Designing a minibinder for a Campylobacterales zinc finger domain-containing protein

The surface our binder covers is a long, mostly helical stretch of nonpolar side chains, bordered by lysines and a few acidic residues. It belongs to a zinc finger domain-containing protein from Campylobacterales, and the 79-residue binder lays its second and third helices along it.

Target sequence: MFDIATISTAVGSVKTAIEIAKLIKESSGSLQKAELDLKLAELITSLADVKLQMADIKDALLESENEKKELKAKLALQAKLEFEMPYYWTIEEDGEKDGPFCQLCYDKEKKLIRLQDLQDGEWLCHSCGKLFKDKTYTSRNYY

Starting binder: DEYDEFDEDEEYEYGDGDYFERLMKLLNKILRLLDRIQRLLYDAIGKVSEEQAEQIGRLLEEVRRLQKRLIRMLARMAA

None of these binders has been made or assayed; all structures and binding effects are computed. Each step mutates the baseline, the best design so far.

1. Binder Y19, in helix 2, rests on target F2 and I4 and hydrogen-bonds to the F2 backbone. Binder L40 meets target A21, K22 and K25. May I ask whether Y19L+L40M loosens the binder's hold? Prediction: yes, the hold weakens, and the baseline stays. The variant cannot be placed reliably. Leucine lacks tyrosine's ring and hydroxyl, which may matter, but either mutation could be responsible.

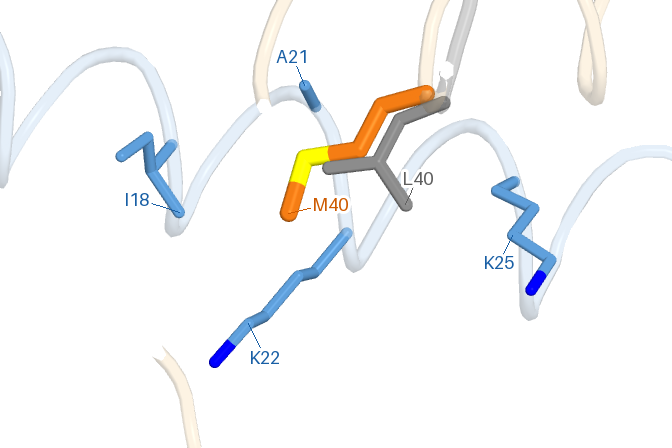
L40M overlaid on the baseline pose, with the old side chain gray, the new one orange, and target I18, A21, K22 and K25 blue. Here and below, any dashes link polar atoms that lie close in one sampled model; some don't hold up in repeat predictions, and the text doesn't count them.

2. Binder F6, in helix 1, grazes target K15, while M73, in helix 3, leans on target I57. Should we worry that F6E+M73L wrecks binding? Prediction: yes, binding worsens. No dependable arrangement emerges, so we cannot tell whether the glutamate finds the lysine.

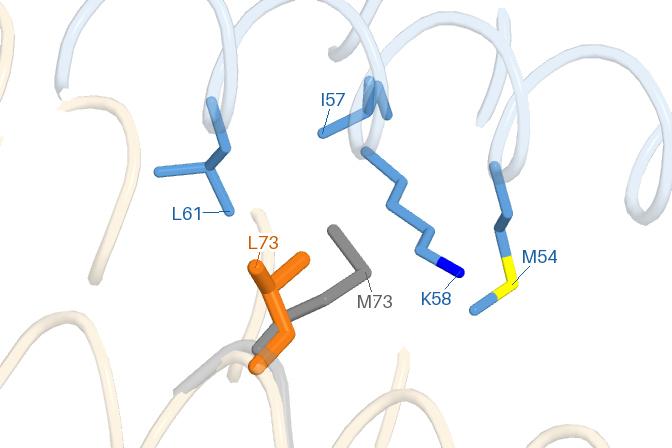
M73L overlaid on the baseline pose, beside target M54, I57, K58 and L61.

3. Binder I37, in helix 2, sits against target A17 and I18, and M73 against target I57. True or false: I37Y+M73K favors binding. Prediction: false; it disfavors binding. The docking is uncertain, though a bulky ring and a new charge could each suit these nonpolar patches poorly.

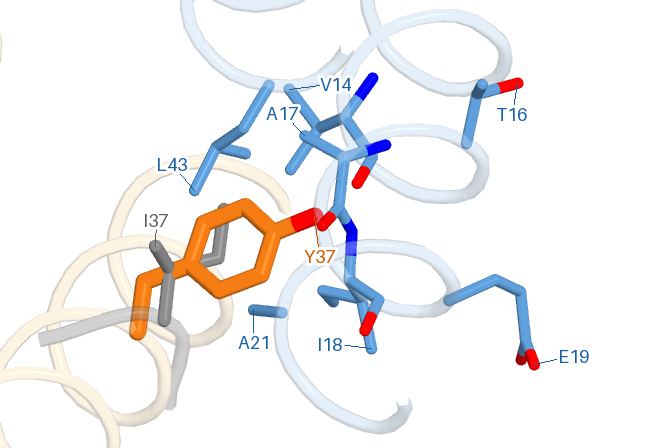
I37Y overlaid on the baseline pose, near target V14, A17, I18, A21 and L43.

4. Binder L26, in helix 2, touches target I7. In helix 3, R69 lies on target M54 near the like-charged K51, and M73 meets target I57. Does L26M+R69Y+M73F hurt binding? Prediction: yes, it hurts. Without a trustworthy model of the complex, the cause stays open.

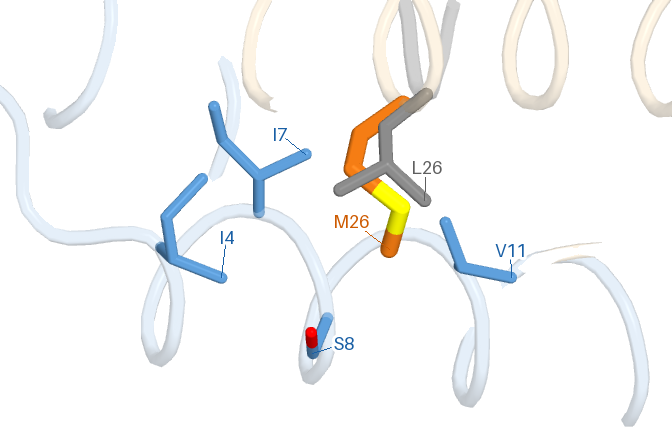
L26M overlaid on the baseline pose, with target I4, I7, S8 and V11.

5. Recall that binder Y19 holds target F2 and I4, and M73 touches target I57. After Y19P+M73F, is binding more or less avid? Prediction: less avid, it seems. The binder finds no clear position. Proline may disturb helix 2, although its effect is not isolated.

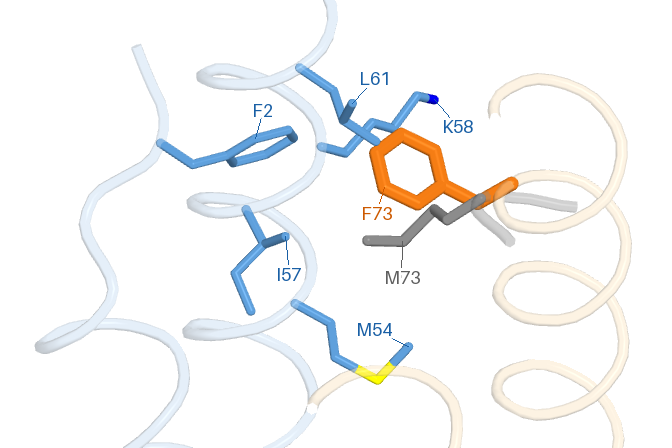
M73F overlaid on the baseline pose, among target F2, M54, I57, K58 and L61.

6. Binder E2 lies in a loop with no lasting target contact. Might E2R reduce the hold? Prediction: yes, it does, and the starting design remains the baseline. Placement is again unreliable, and contacts offer no explanation. The starting interface may simply be marginal, so read the preceding losses cautiously.

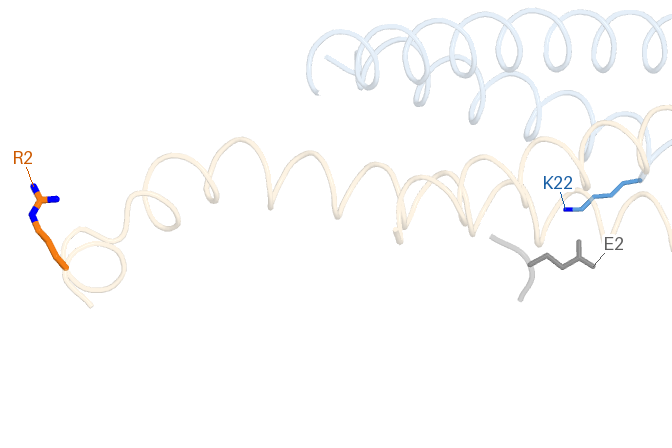
E2R overlaid on the baseline pose, with target K22.

7. Binder L26 touches target I7, and R69 lies on target M54, close to target K51. Is there reason to fear L26R+R69M? Prediction: no, binding improves greatly, and this becomes the baseline. R26 keeps target I7 and M69 keeps target M54. Binder R36 gains target I18, and M73 gains target M54. Methionine plausibly preserves packing while removing repulsion from the lysine, but the two mutations cannot be credited separately.

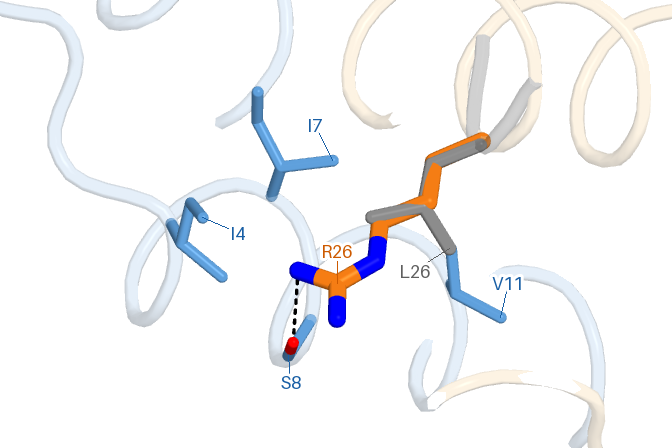
L26R beside target I4, I7, S8 and V11.

8. Binder L59, in helix 3, nestles against target L43, I44 and L47. True or false: L59K improves on the baseline. Prediction: false; binding weakens, and we keep leucine. The lysine touches target L40 and I44. Contacts shift nearby: binder Q55 gains a hydrogen bond to target D37, while V48 loses target L36 and Q52 loses target L40. Placing a charge among nonpolar side chains is probably costly.

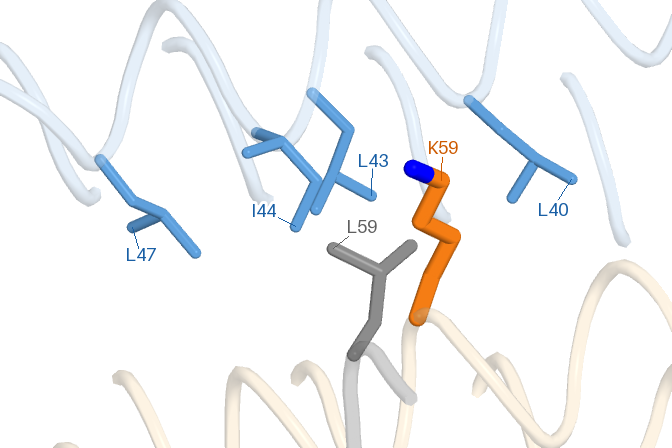
L59K with target L40, L43, I44 and L47.

9. Binder E10, in a loop, has no steady partner. Y19 covers target M1, F2 and I4 and makes its backbone hydrogen bond, while L66, in helix 3, meets target K51 and M54. Does E10P+Y19F+L66F harm binding? Prediction: yes, severely. The binder shifts: P10 and F19 make no stable contact, F66 lands on target A17 and L47, and K29 and R36 leave target V11 and I18. Losing the hydroxyl or crowding position 66 could be to blame.

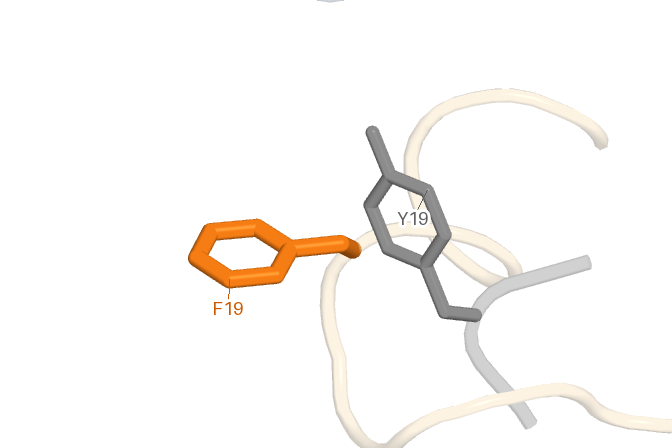
Y19F, with the old binder overlaid on the new pose and no target residue close enough to draw.

10. In helix 2, binder L33 contacts target V14 and I18, and binder L40 contacts target A21, K22 and K25. Does L33W+L40G make binding more or less avid? Prediction: far less avid. No convincing complex forms in the model. Tryptophan may be too large, while glycine removes a packing side chain and tends to destabilize helices.

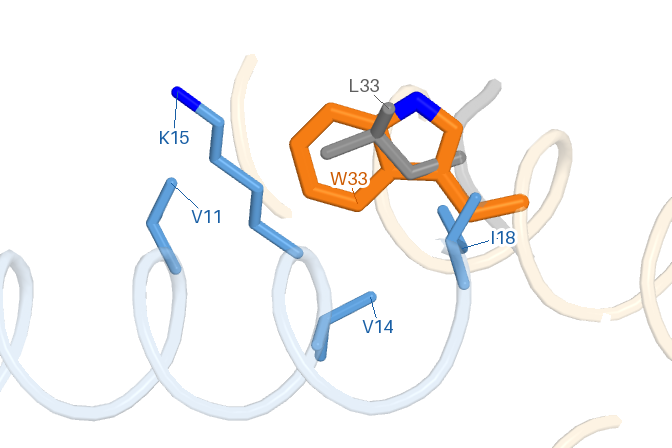
L33W with target V11, V14, K15 and I18.

11. Binder E8, in helix 1, makes no consistent contact. Would you say E8Y loosens the hold? Prediction: no, the hold is about the same, and the baseline stands. Tyrosine finds no partner either, which probably explains the indifference.

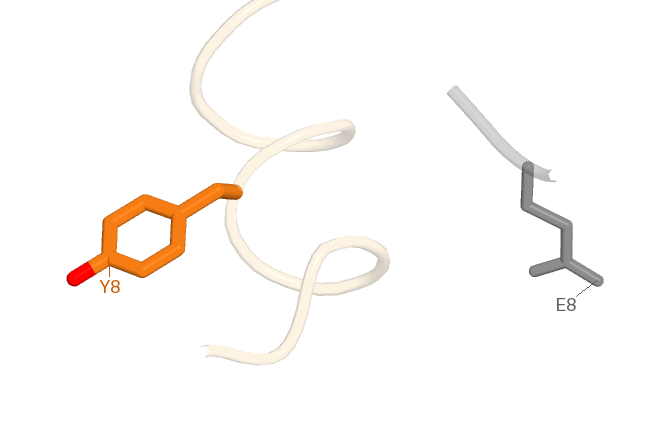
E8Y, with the old binder overlaid on the new pose and no target residue within drawing range.

12. Binder F6 now has no steady contact, and K47, ending helix 2, brushes target S28. Should F6L+K47L worry us? Prediction: no, it seems to leave binding alone, and is not kept. L6 meets target K15, and binder L47 skims target K25, S28 and G29. Meanwhile Y19 loses target M1 and binder L40 loses target K25, so small gains and losses may cancel.

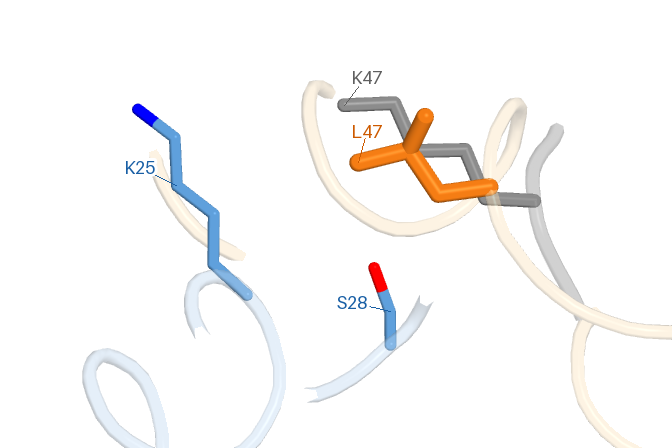
K47L near target K25 and S28.

13. Binder loop residue D1 forms a salt bridge with target K25, which D43 in helix 2 also touches. Binder Y14, in a loop, has no regular partner. True or false: D1W+Y14L+D43Q favors binding. Prediction: false; binding is essentially unaffected, and the baseline stays. W1 and L14 do not engage, while Q43 still rests on target K25. The salt bridge appears dispensable.

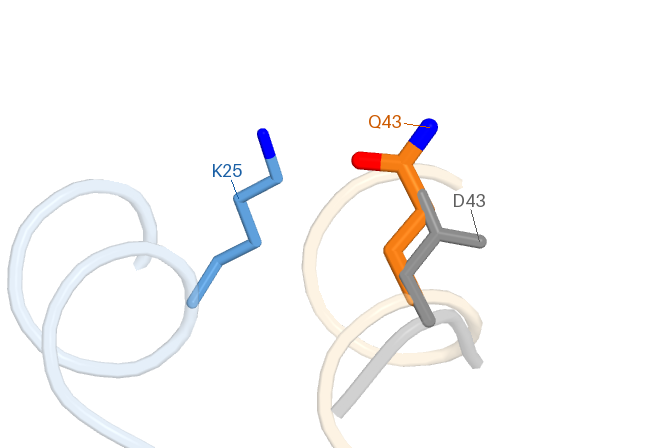
D43Q beside target K25.

14. Binder Y19 holds target M1, F2 and I4; R36, in helix 2, lies on target I18 near K22; and L66 meets target K51 and M54. Does Y19H+R36E+L66T hurt binding? Prediction: yes, badly. H19 only grazes target F2 and I4, as E36 does target I18 and K22, and T66 target V50 and M54. Binder M73 also loses target M54. Lost packing from three smaller side chains probably outweighs any relief of charge repulsion.

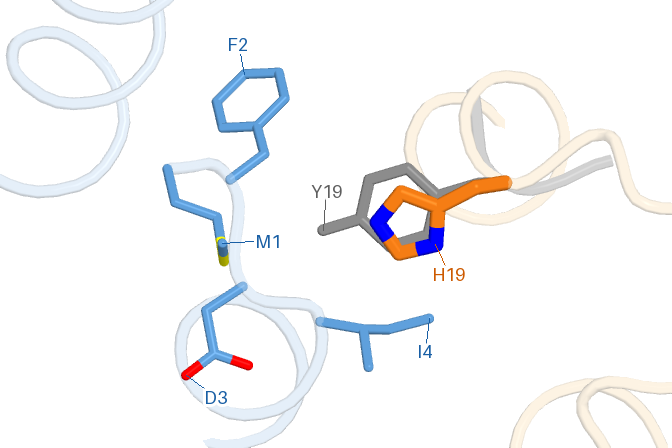
Y19H with target M1, F2, D3 and I4.

15. Binder E2 still has no fixed partner. After E2L, is binding more or less avid? Prediction: apparently neither, so glutamate stays. Leucine makes no lasting contact, and binder Y19 loses target M1, seemingly at little cost.

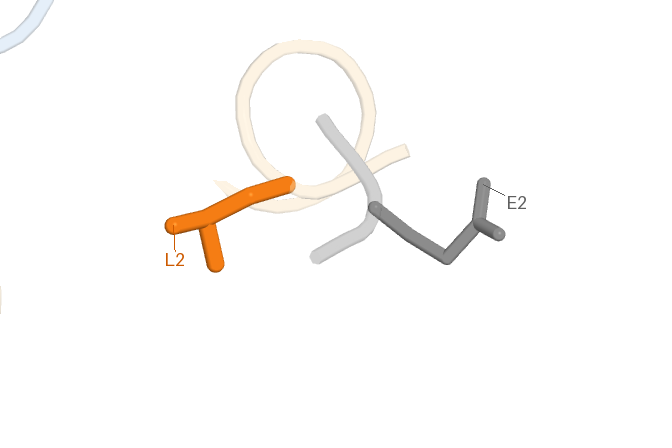
E2L, with the old binder overlaid on the new pose and no target residue near enough to show.

16. Binder L23, in helix 2, touches target F2 and I7. In helix 3, Q52 meets target L36 and L40 and hydrogen-bonds to target D37, while Q55 rests on target L40. May I ask whether L23A+Q52H+Q55R reduces the hold? Prediction: no, the hold becomes firmer, giving a new baseline. H52 keeps the glutamine's contacts and adds target K33. R55 keeps target L40 and forms a salt bridge with target D37. A23 retains only target F2. Elsewhere, L66 gains target V50 and M77 gains target F2, although R36 loses target I18 and E51 nears the like-charged target D37. The salt bridge is a plausible contributor, but it is not tested alone.

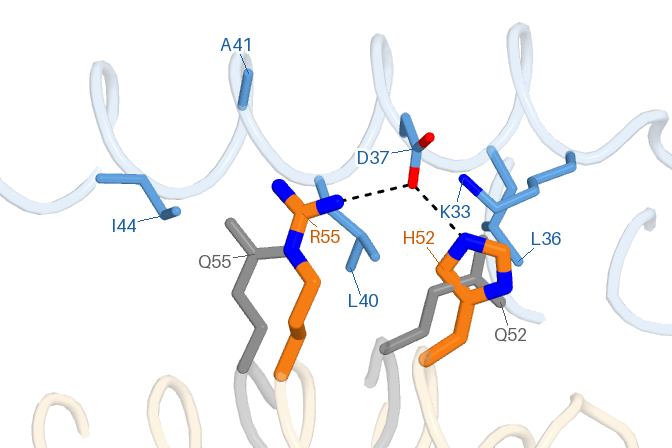
Q52H+Q55R with target K33, L36, D37 and L40.

17. Binder R26 now lies along target I4 and I7 and hydrogen-bonds to target S8. R55 pairs with target D37, and M69 covers target M54. Should we be nervous about R26F+R55Q+M69K? Prediction: yes, binding worsens sharply, and the baseline holds. F26 touches target I4, I7 and V11, Q55 touches target L40, and K69 touches target M54. Packing survives at all three, although L27 loses target I7. The likelier causes are the missing hydrogen bond, the missing salt bridge and the return of positive charge at 69.

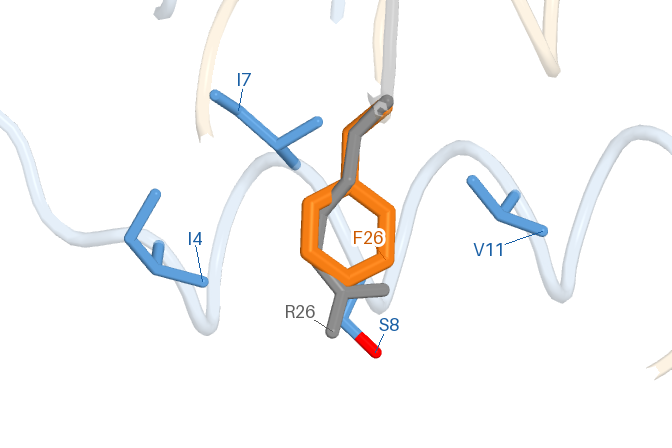
R26F beside target I4, I7, S8 and V11.

18. Binder L33 sits on target V14 and I18. True or false: L33I favors binding. Prediction: true, and it joins the baseline. I33 keeps both partners, while binder I30 and L34 gain target V14 and R36 regains target I18. Isoleucine is the same size as leucine but branches closer to the backbone, which may let the helix settle more snugly.

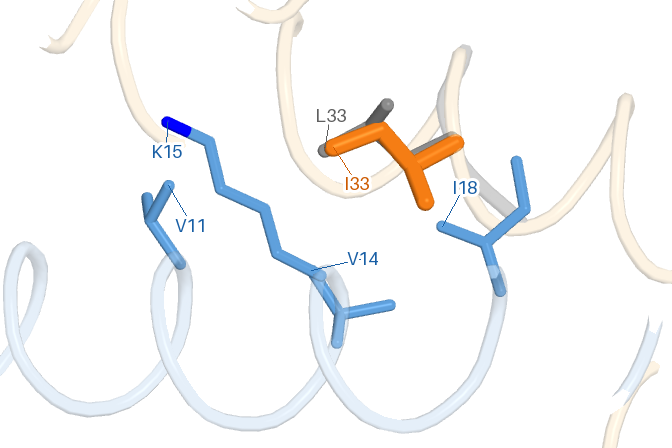
L33I with target V11, V14, K15 and I18.

19. Binder L59 now contacts target L43 and I44. Does L59A hurt binding? Prediction: no, binding is essentially unchanged, and leucine is retained. Alanine only just reaches target L43, I44 and L47. This suggests that lysine's penalty in step 8 comes from its charge or length more than from losing leucine.

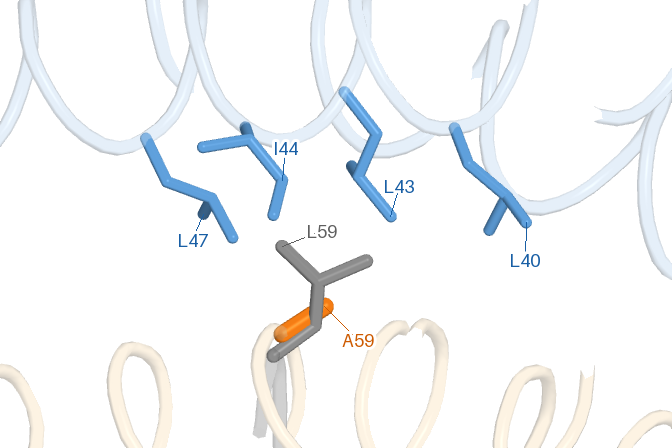
L59A with target L40, L43, I44 and L47.

The best design is the one from step 18, carrying L23A+L26R+L33I+Q52H+Q55R+R69M. It is predicted to bind far better than the start, with a confidently modelled interface.

Final binder: DEYDEFDEDEEYEYGDGDYFERAMKRLNKILRILDRIQRLLYDAIGKVSEEHAERIGRLLEEVRRLQKMLIRMLARMAA

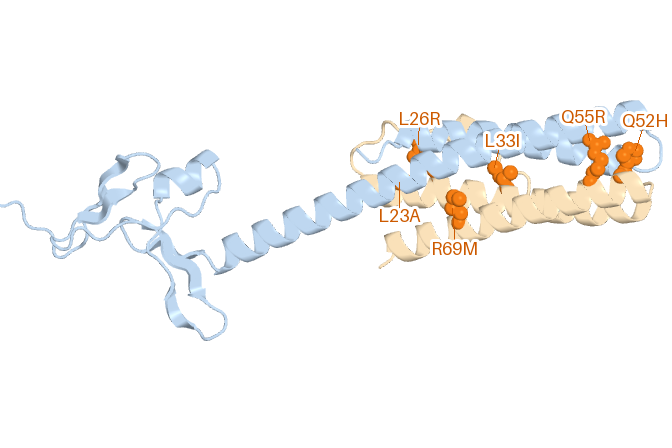
The final complex, with the target pale blue, the binder pale orange, and side chains that differ from the start as orange spheres.

So what does this target want? The predictions favor a nonpolar stripe of moderately sized side chains. On binder helix 2, I30, I33, L34, I37 and L40 cover the target from A10 to K25, and isoleucine at 33 is the only gain traced to a single mutation. On helix 3, L66, M69, L70, M73 and M77 cover target V50 through L61. Binder position 59 accepts leucine or alanine.

Around that stripe, the favored designs combine packing with polar bonds: binder Y19 with the backbone of target F2, R26 with target S8, and H52 and R55 with target D37. These preferences come from grouped mutations, so they are less certain.

The predictions argue against lysine at binder position 59 and, more tentatively, against positive charge at 69, large rings at 33, 37 or 66, glycine at 40, threonine at 66, and replacing Y19 or M73. The mutations tried in the binder's first fourteen residues bring no predicted gain, so the predictions favor attention to the two helices that face the target.